Side-chain changes in a nanobody against a DUF523 domain-containing protein

The nanobody covered a largely hydrophobic patch on its target, a DUF523 domain-containing protein. The patch comprised one face of a helix, neighbouring strand residues and both ends of the chain, with charged loop residues around it. All structures and binding effects described here were predicted by computation, and none was measured in a laboratory.

Target sequence: MKVLVSACIMGTNCKYNGKSNKNLAVINFLKDKEVISICPEVLAGMKIPRPCAEIVNGIVVDENGNDVNSEYNKAVSMALSKIQNEDIDLVILQSRSPTCGVNQIYDGSFTGKLISGMGFFAKALKQRGYNVIDVEEV

Starting nanobody sequence: QLQLVESGGGLVQAGGSMRLSCAASGSIARSLIGWHRQAPGKQRELVAAIARELEYYDDSVKGRFTISRDNTKNTVYLQMNSLKVEDTAVYYCARLANYDGEIYLYWGQGTQVTVSS

Modelled complex:
Amino acid sequence: MKVLVSACIMGTNCKYNGKSNKNLAVINFLKDKEVISICPEVLAGMKIPRPCAEIVNGIVVDENGNDVNSEYNKAVSMALSKIQNEDIDLVILQSRSPTCGVNQIYDGSFTGKLISGMGFFAKALKQRGYNVIDVEEV
Amino acid sequence: QLQLVESGGGLVQAGGSMRLSCAASGSIARSLIGWHRQAPGKQRELVAAIARELEYYDDSVKGRFTISRDNTKNTVYLQMNSLKVEDTAVYYCARLANYDGEIYLYWGQGTQVTVSS
């Protein structure tokens, strides 16, 4: 049984601000399993720290107003390529980000407001038939 | 406070069947719930898990064990068929749950399953 987990849940300091969302409950639930840890942004070589980014009308935009959509789509493509030959039984993603948001994302106003929506990585995984869990919905 | 109570364990001959139950004191509809087991001298391992529309099985039990749930009774089941001596362990129900933005892991007390040859 292989599980794909957002790297920040596993304790990697890969968030835009250099922190993680380490979650001992998730780690301990999966302690005996093979876990593949991925942060698409880091896999693509994005800086830490970096400007935070949100999806604005289907396009990833950073807090400085820059269009970073091509960088984020490249990051997702690299993450999908890394796992393409893995038999993954479960995906657990950290919510809200433009890549890993499963049921909620920020609305693009950079004010902390949430809407229903899906990050680009979560969407691609669901379209490929993966079982994706939003860590915040348990 | 969510509580988990396992039941249904006992002694069974190899090749036999047994059903374990995990009763929760609160709603399980959104939870990720797993059956873990700990054999003597071994580390605890996840053997099956269930969330909304998905089921997981460790390779050692796939095709023999079936996890299911009844949301109206807040109960998760583990149907164990074609039991082997190697399945002898204490079986624990575990739940990941979100409270106020924090994810917690809850364990039951465990139920012994003994498979005799």
């Amino acid at each position: 049984m292989k599980v794909l987990v957002s790297a920040c849940i596993m304790g990697t300091n890969c968030k835009y601000n250099g922190k993680s969302n380490k979650n001992l409950a998730v780690i301990n639930f999966l302690k005996d399993k093979e876990v593949i840890s991925i942060c698409p942004e880091v896999l693509a070589g994005m800086k830490i720290p970096r400007p935070c980014a949100e999806i604005v009308n289907g396009i990833v935009v950073d807090e400085n107003g820059n269009d970073v959509n091509s960088e984020y789509n490249k990051a997702v493509s690299m993450a999908l390529s890394k796992i393409q030959n893995e038999d993954i039984d479960l995906v657990i993603l950290q919510s809200r980000s433009p890549t890993c948001g499963v049921n909620q994302i920020y609305d693009g106003s950079f004010t902390g407001k949430l809407i229903s929506g899906m990050g680009f990585f979560a969407k691609a995984l669901k379209q490929r038939g993966y079982n994706v869990i939003d860590v915040e919905e348990v | 406070q969510l509580q988990l109570v396992e039941s249904g364990g006992g002694l069974v001959q190899a090749g036999g069947s047994m059903r374990l139950s995990c009763a929760a004191s609160g709603s399980i509809a959104r939870s990720l719930i797993g059956w873990h087991r700990q054999a003597p001298g071994k580390q605890r391992e996840l053997v099956a898990a269930i969330a909304r529309e998905l089921e997981y099985y460790d390779d050692s039990v796939k095709g023999r064990f079936t996890i299911s749930r009844d949301n109206t009774k807040n109960t998760v089941y583990l149907q164990m068929n074609s039991l082997k001596v190697e399945d002898t362990a204490v079986y624990y129900c575990a739940r990941l749950a979100n409270y106020d933005g924090e994810i917690y892991l809850y364990w039951g007390q465990g139920t012994q399953v003994t498979v005799s040859s």

Residues were numbered sequentially along each chain, not by an antibody scheme. In the starting model, target Phe29 was surrounded by binder Leu32 from CDR1 (the first of three binding loops), His36 and Leu46 from the framework, and Ala94, Leu96 and Leu105 from CDR3. CDR2 lay against target Met1, Leu90 and Ile133, while CDR3 also reached the target's last residue, Val138. This design was the first baseline, the best design so far, against which a mutant was judged.

The first mutant combined Gly34 to Asp in CDR1 with Tyr104 to Trp in CDR3, and was predicted to be strongly deleterious. In the baseline, binder Gly34 had only grazed target Phe29, as binder Tyr104 had target Ala25. The mutant could not be placed reliably on the target. A carboxylate beside a hydrophobic ring might have been costly, but so might the bulkier Trp, and the pairing left the cause open.

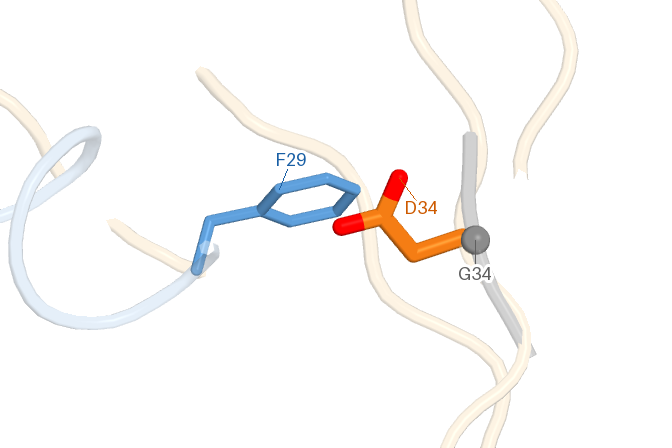
Gly34 to Asp is drawn on the baseline pose near target Phe29, with the old side chain gray, the new one orange and target residues blue. Each close-up shows one of several predicted models, with close polar atoms joined by dashes; the description keeps to bonds found in a majority of the models.

Changing Leu96 to Thr in CDR3 was expected to hurt greatly. The leucine had nestled against target Ala25, Val26, Phe29 and Val138, bridging the helix and the chain's end. With threonine, no dependable binding arrangement emerged. This shorter, more polar side chain probably could not fill the same hydrophobic space.

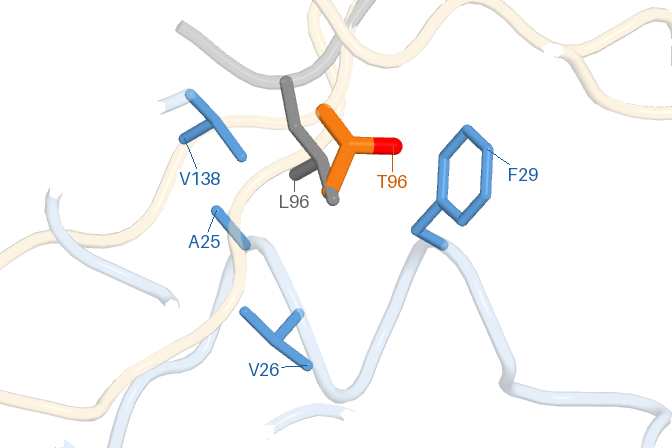
Leu96 to Thr is drawn on the baseline pose among target Ala25, Val26, Phe29 and Val138.

Ile103 to Val and Tyr104 to Lys, both in CDR3, were together predicted to be beneficial. Binder Val103 kept the isoleucine's contacts with target Asn23, Val135 and Val138, and binder Lys104, like the tyrosine, only brushed target Ala25. Elsewhere, binder Tyr56 lost its contact with target Asp89. These contacts did not explain the gain, and neither change could be credited alone. Both entered the baseline.

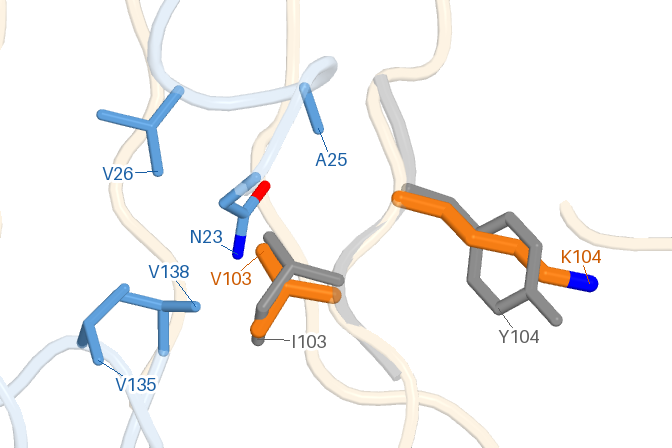
Ile103 to Val and Tyr104 to Lys are shown with target Asn23, Ala25, Val26, Val135 and Val138.

The next change, Tyr56 to Leu in CDR2, was expected to help a great deal. The tyrosine had rested against target Met1 and Lys33 and hydrogen-bonded to the latter. Leucine gave up Lys33, kept Met1 and reached target Asp89 and Leu90, while binder Leu46 also gained contact with Met1. A compact nonpolar side chain apparently fitted between the methionine and leucine of the target well enough to outweigh a lost hydrogen bond. This mutant became the baseline.

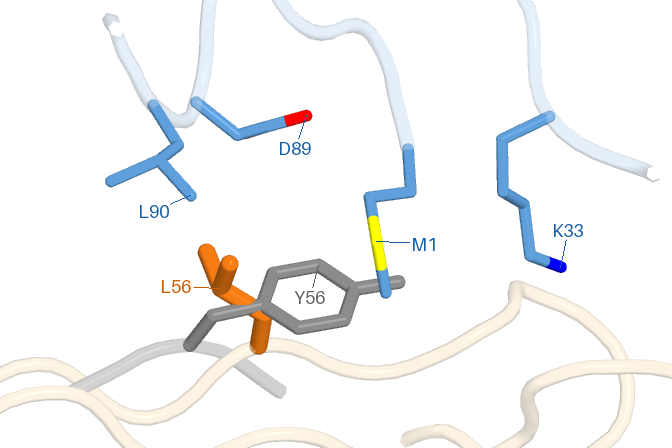
Tyr56 to Leu is shown with target Met1, Lys33, Asp89 and Leu90.

Pairing Leu56 to Lys in CDR2 with Val103 to Gln in CDR3 was predicted to be highly deleterious. Binder Leu56 had contacted target Met1, Asp89 and Leu90, and binder Val103 had contacted target Asn23, Val135 and Val138. The mutant yielded no trustworthy pose. Both changes put polar groups at partly hydrophobic sites, so either could have been responsible, despite the possibility of lysine pairing with Asp89.

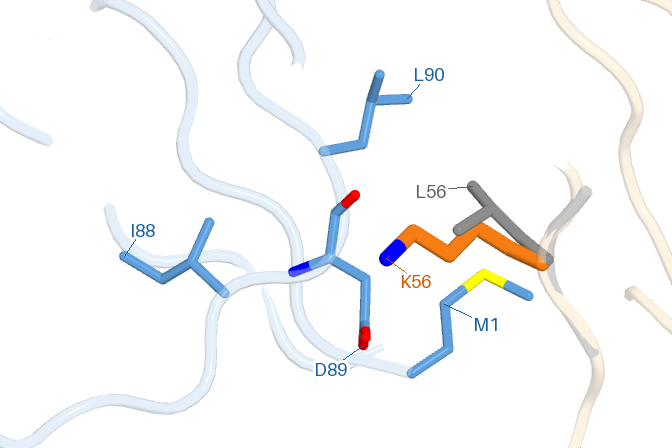
Leu56 to Lys is drawn on the baseline pose near target Met1, Ile88, Asp89 and Leu90.

Gly34 to Ile, made alone in CDR1, was expected to hurt severely. The glycine had lain just within reach of target Phe29, and with isoleucine the binder's placement became uncertain. Isoleucine ordinarily suits an aromatic neighbour, which suggested that the difficulty was a lack of room or a backbone that needed glycine.

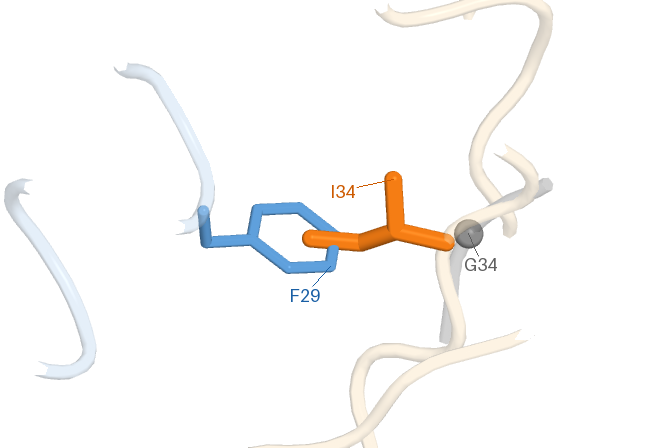
Gly34 to Ile is drawn on the baseline pose beside target Phe29.

At the same position, Gly34 to Arg was predicted to be strongly deleterious. The binder adopted a different pose, in which the arginine made only glancing contact with target Val56, in place of the glycine's light contact with Phe29. The long, charged side chain probably could not be accommodated in the original arrangement.

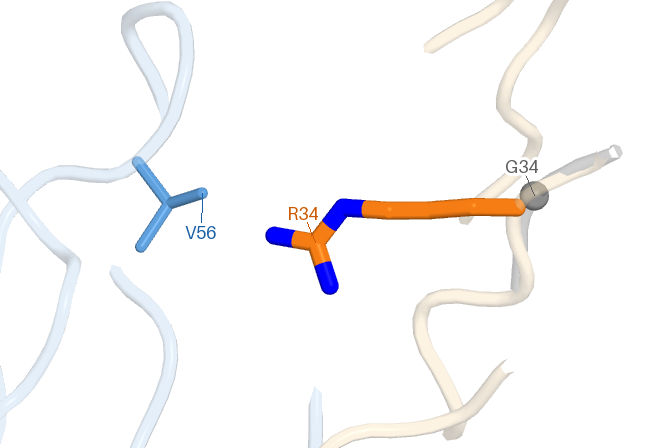
Gly34 to Arg is shown near target Val56, with the baseline binder overlaid on the mutant.

Arg30 to Lys in CDR1 was predicted to be neutral. Both side chains only skimmed target Glu137 and Val138. Exchanging one positive residue for another at the rim seemed to matter little, and the baseline kept arginine.

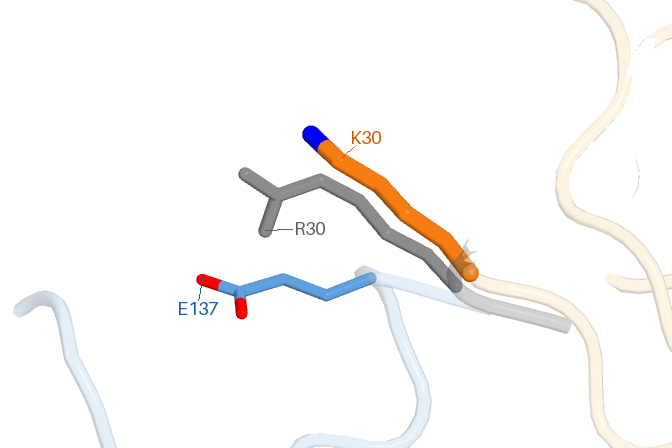
Arg30 to Lys is shown near target Glu137.

A mutant carrying Ile33 to Leu in CDR1 and Leu56 to Phe in CDR2 was expected to hurt. Binder position 33 hardly met target Phe29 with either residue. The phenylalanine retained target Met1, Asp89 and Leu90 and added Asn131. Binder Ala51 also gained contact with target Ile133, and binder Asn98 with target Val138. The added contacts did not account for the poorer result, and neither change was kept.

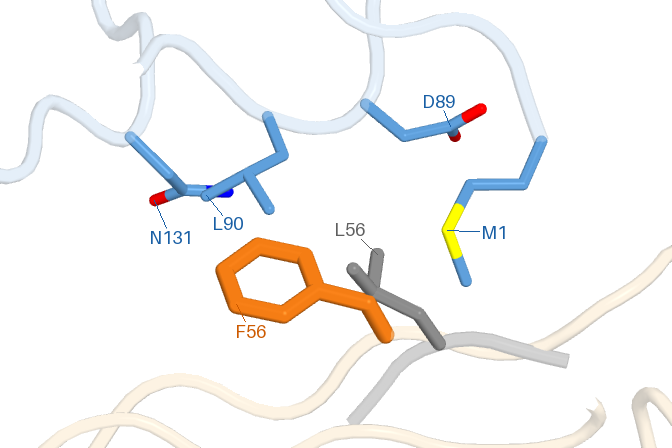
Leu56 to Phe is shown with target Met1, Asp89, Leu90 and Asn131.

Two CDR1 changes, Ser31 to Lys and Gly34 to Leu, were jointly predicted to be very deleterious. The serine had been in marginal contact with target Val138, and the glycine with target Phe29. No convincing complex was obtained for the mutant. Given the earlier results at binder position 34, leucine was the likelier cause, although the lysine was never tested separately.

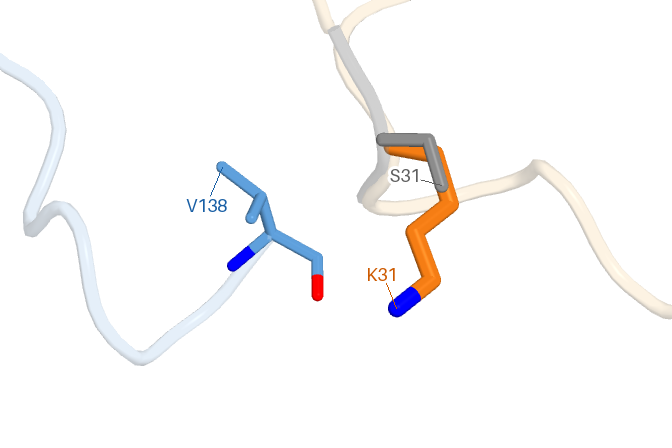
Ser31 to Lys is drawn on the baseline pose near target Val138.

Changing Asp58 to Glu in CDR2 was expected to make little difference. The aspartate had formed a salt bridge with target Lys33, and glutamate, one methylene longer, preserved it. The flexible lysine could presumably meet either acid. Aspartate stayed in the baseline.

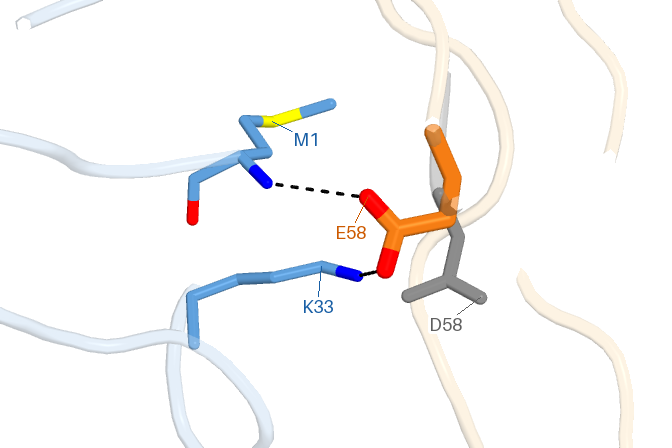
Asp58 to Glu is shown with target Met1 and Lys33.

Asp58 to Gln was predicted to be neutral as well. Here the salt bridge disappeared, leaving the uncharged glutamine in faint contact with target Met1 and Lys33. The bridge therefore seemed to contribute little, as often happens when water competes for charged groups. The baseline was unchanged.

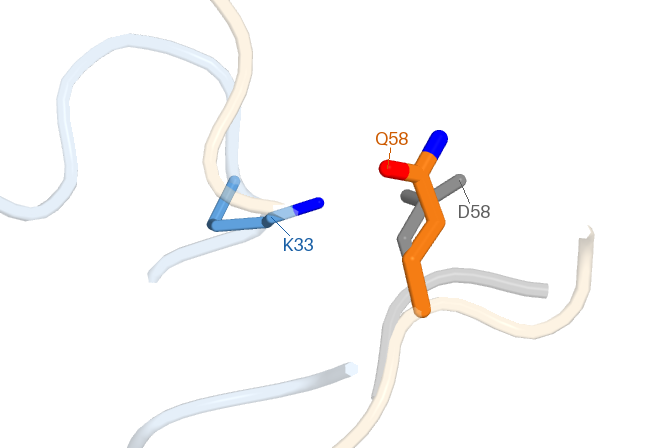
Asp58 to Gln is shown beside target Lys33.

Leu56 to Phe, this time on its own, was predicted to be deleterious. The ring again added target Asn131 to the leucine's contacts with Met1, Asp89 and Leu90, so this CDR2 change could have sufficed for the earlier loss in combination. Leucine had now outperformed both tyrosine and phenylalanine, suggesting that its shape suited the site better than a flat ring, and it was retained.

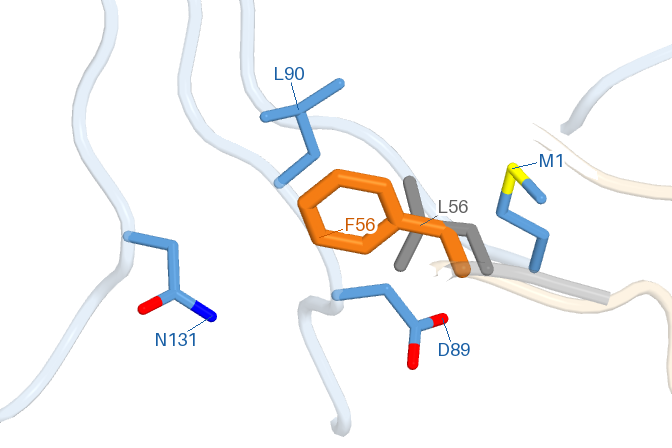
Leu56 to Phe is shown among target Met1, Asp89, Leu90 and Asn131.

In CDR3, Leu96 to Arg was expected to hurt badly. The baseline leucine sat against target Ala25, Val26 and Phe29, whereas the arginine mutant had no reliable position on the target. Taken with the threonine result, this implied that the helix face called for a nonpolar partner of about leucine's size.

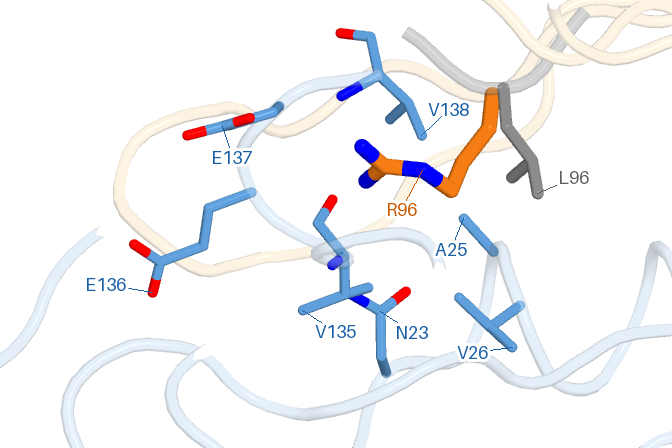
Leu96 to Arg is drawn on the baseline pose with target Asn23, Ala25, Val26 and Val135 through Val138.

Ala51 to Val in CDR2 was expected to help. Although the alanine had touched target Ile133 in the starting model, it had no consistent target contact in the current baseline. Valine packed against Ile133, its two extra methyl groups probably closing a small hydrophobic gap. The change was carried forward.

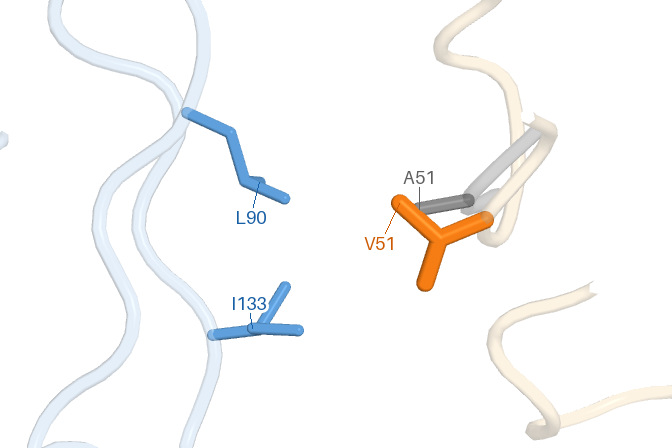
Ala51 to Val is shown with target Leu90 and Ile133.

The best design of the series thus carried Ala51 to Val, Tyr56 to Leu, Ile103 to Val and Tyr104 to Lys. It was predicted to be far better than the start, and its interface was modelled with confidence.

Final nanobody sequence: QLQLVESGGGLVQAGGSMRLSCAASGSIARSLIGWHRQAPGKQRELVAAIVRELELYDDSVKGRFTISRDNTKNTVYLQMNSLKVEDTAVYYCARLANYDGEVKLYWGQGTQVTVSS

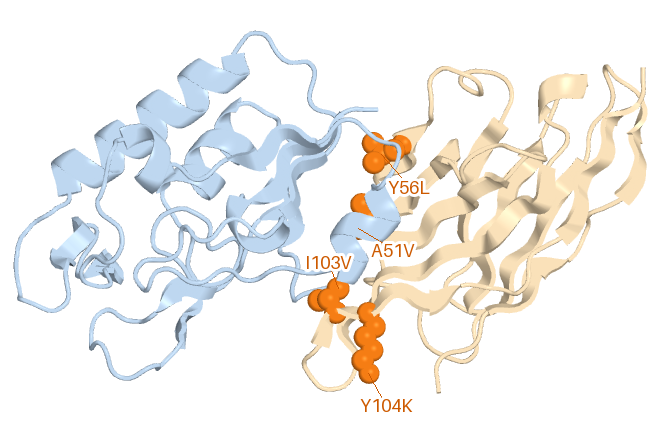
The final complex is shown with the target pale blue, the binder pale orange and the side chains that differ from the start as orange spheres.

Overall, the predictions favored closely fitted nonpolar side chains. Binder Leu32, His36, Leu46, Ala94, Leu96 and Leu105 enclosed target Phe29, although only Leu96 among them was varied. Leucine was preferred at binder position 56, against target Met1 and Leu90, and valine at position 51, against target Ile133. Binder Val103 covered target Val135 and Val138, but its predicted benefit was seen only together with Lys104. Hydrogen bonds from binder Leu46 to target Asp32 and Lys33, and from binder Asn98 to target Glu136 and Val138, appeared in both the starting and final models but went untested.

The predictions tolerated lysine at binder position 30 and loss of the charge at position 58. They disfavored polar or charged replacements for Leu96, aromatic rings at position 56, the polar pair at positions 56 and 103, and every mutant that replaced Gly34. The favored binder kept glycine beside target Phe29 and met the surrounding hydrophobic surface with leucines and valines.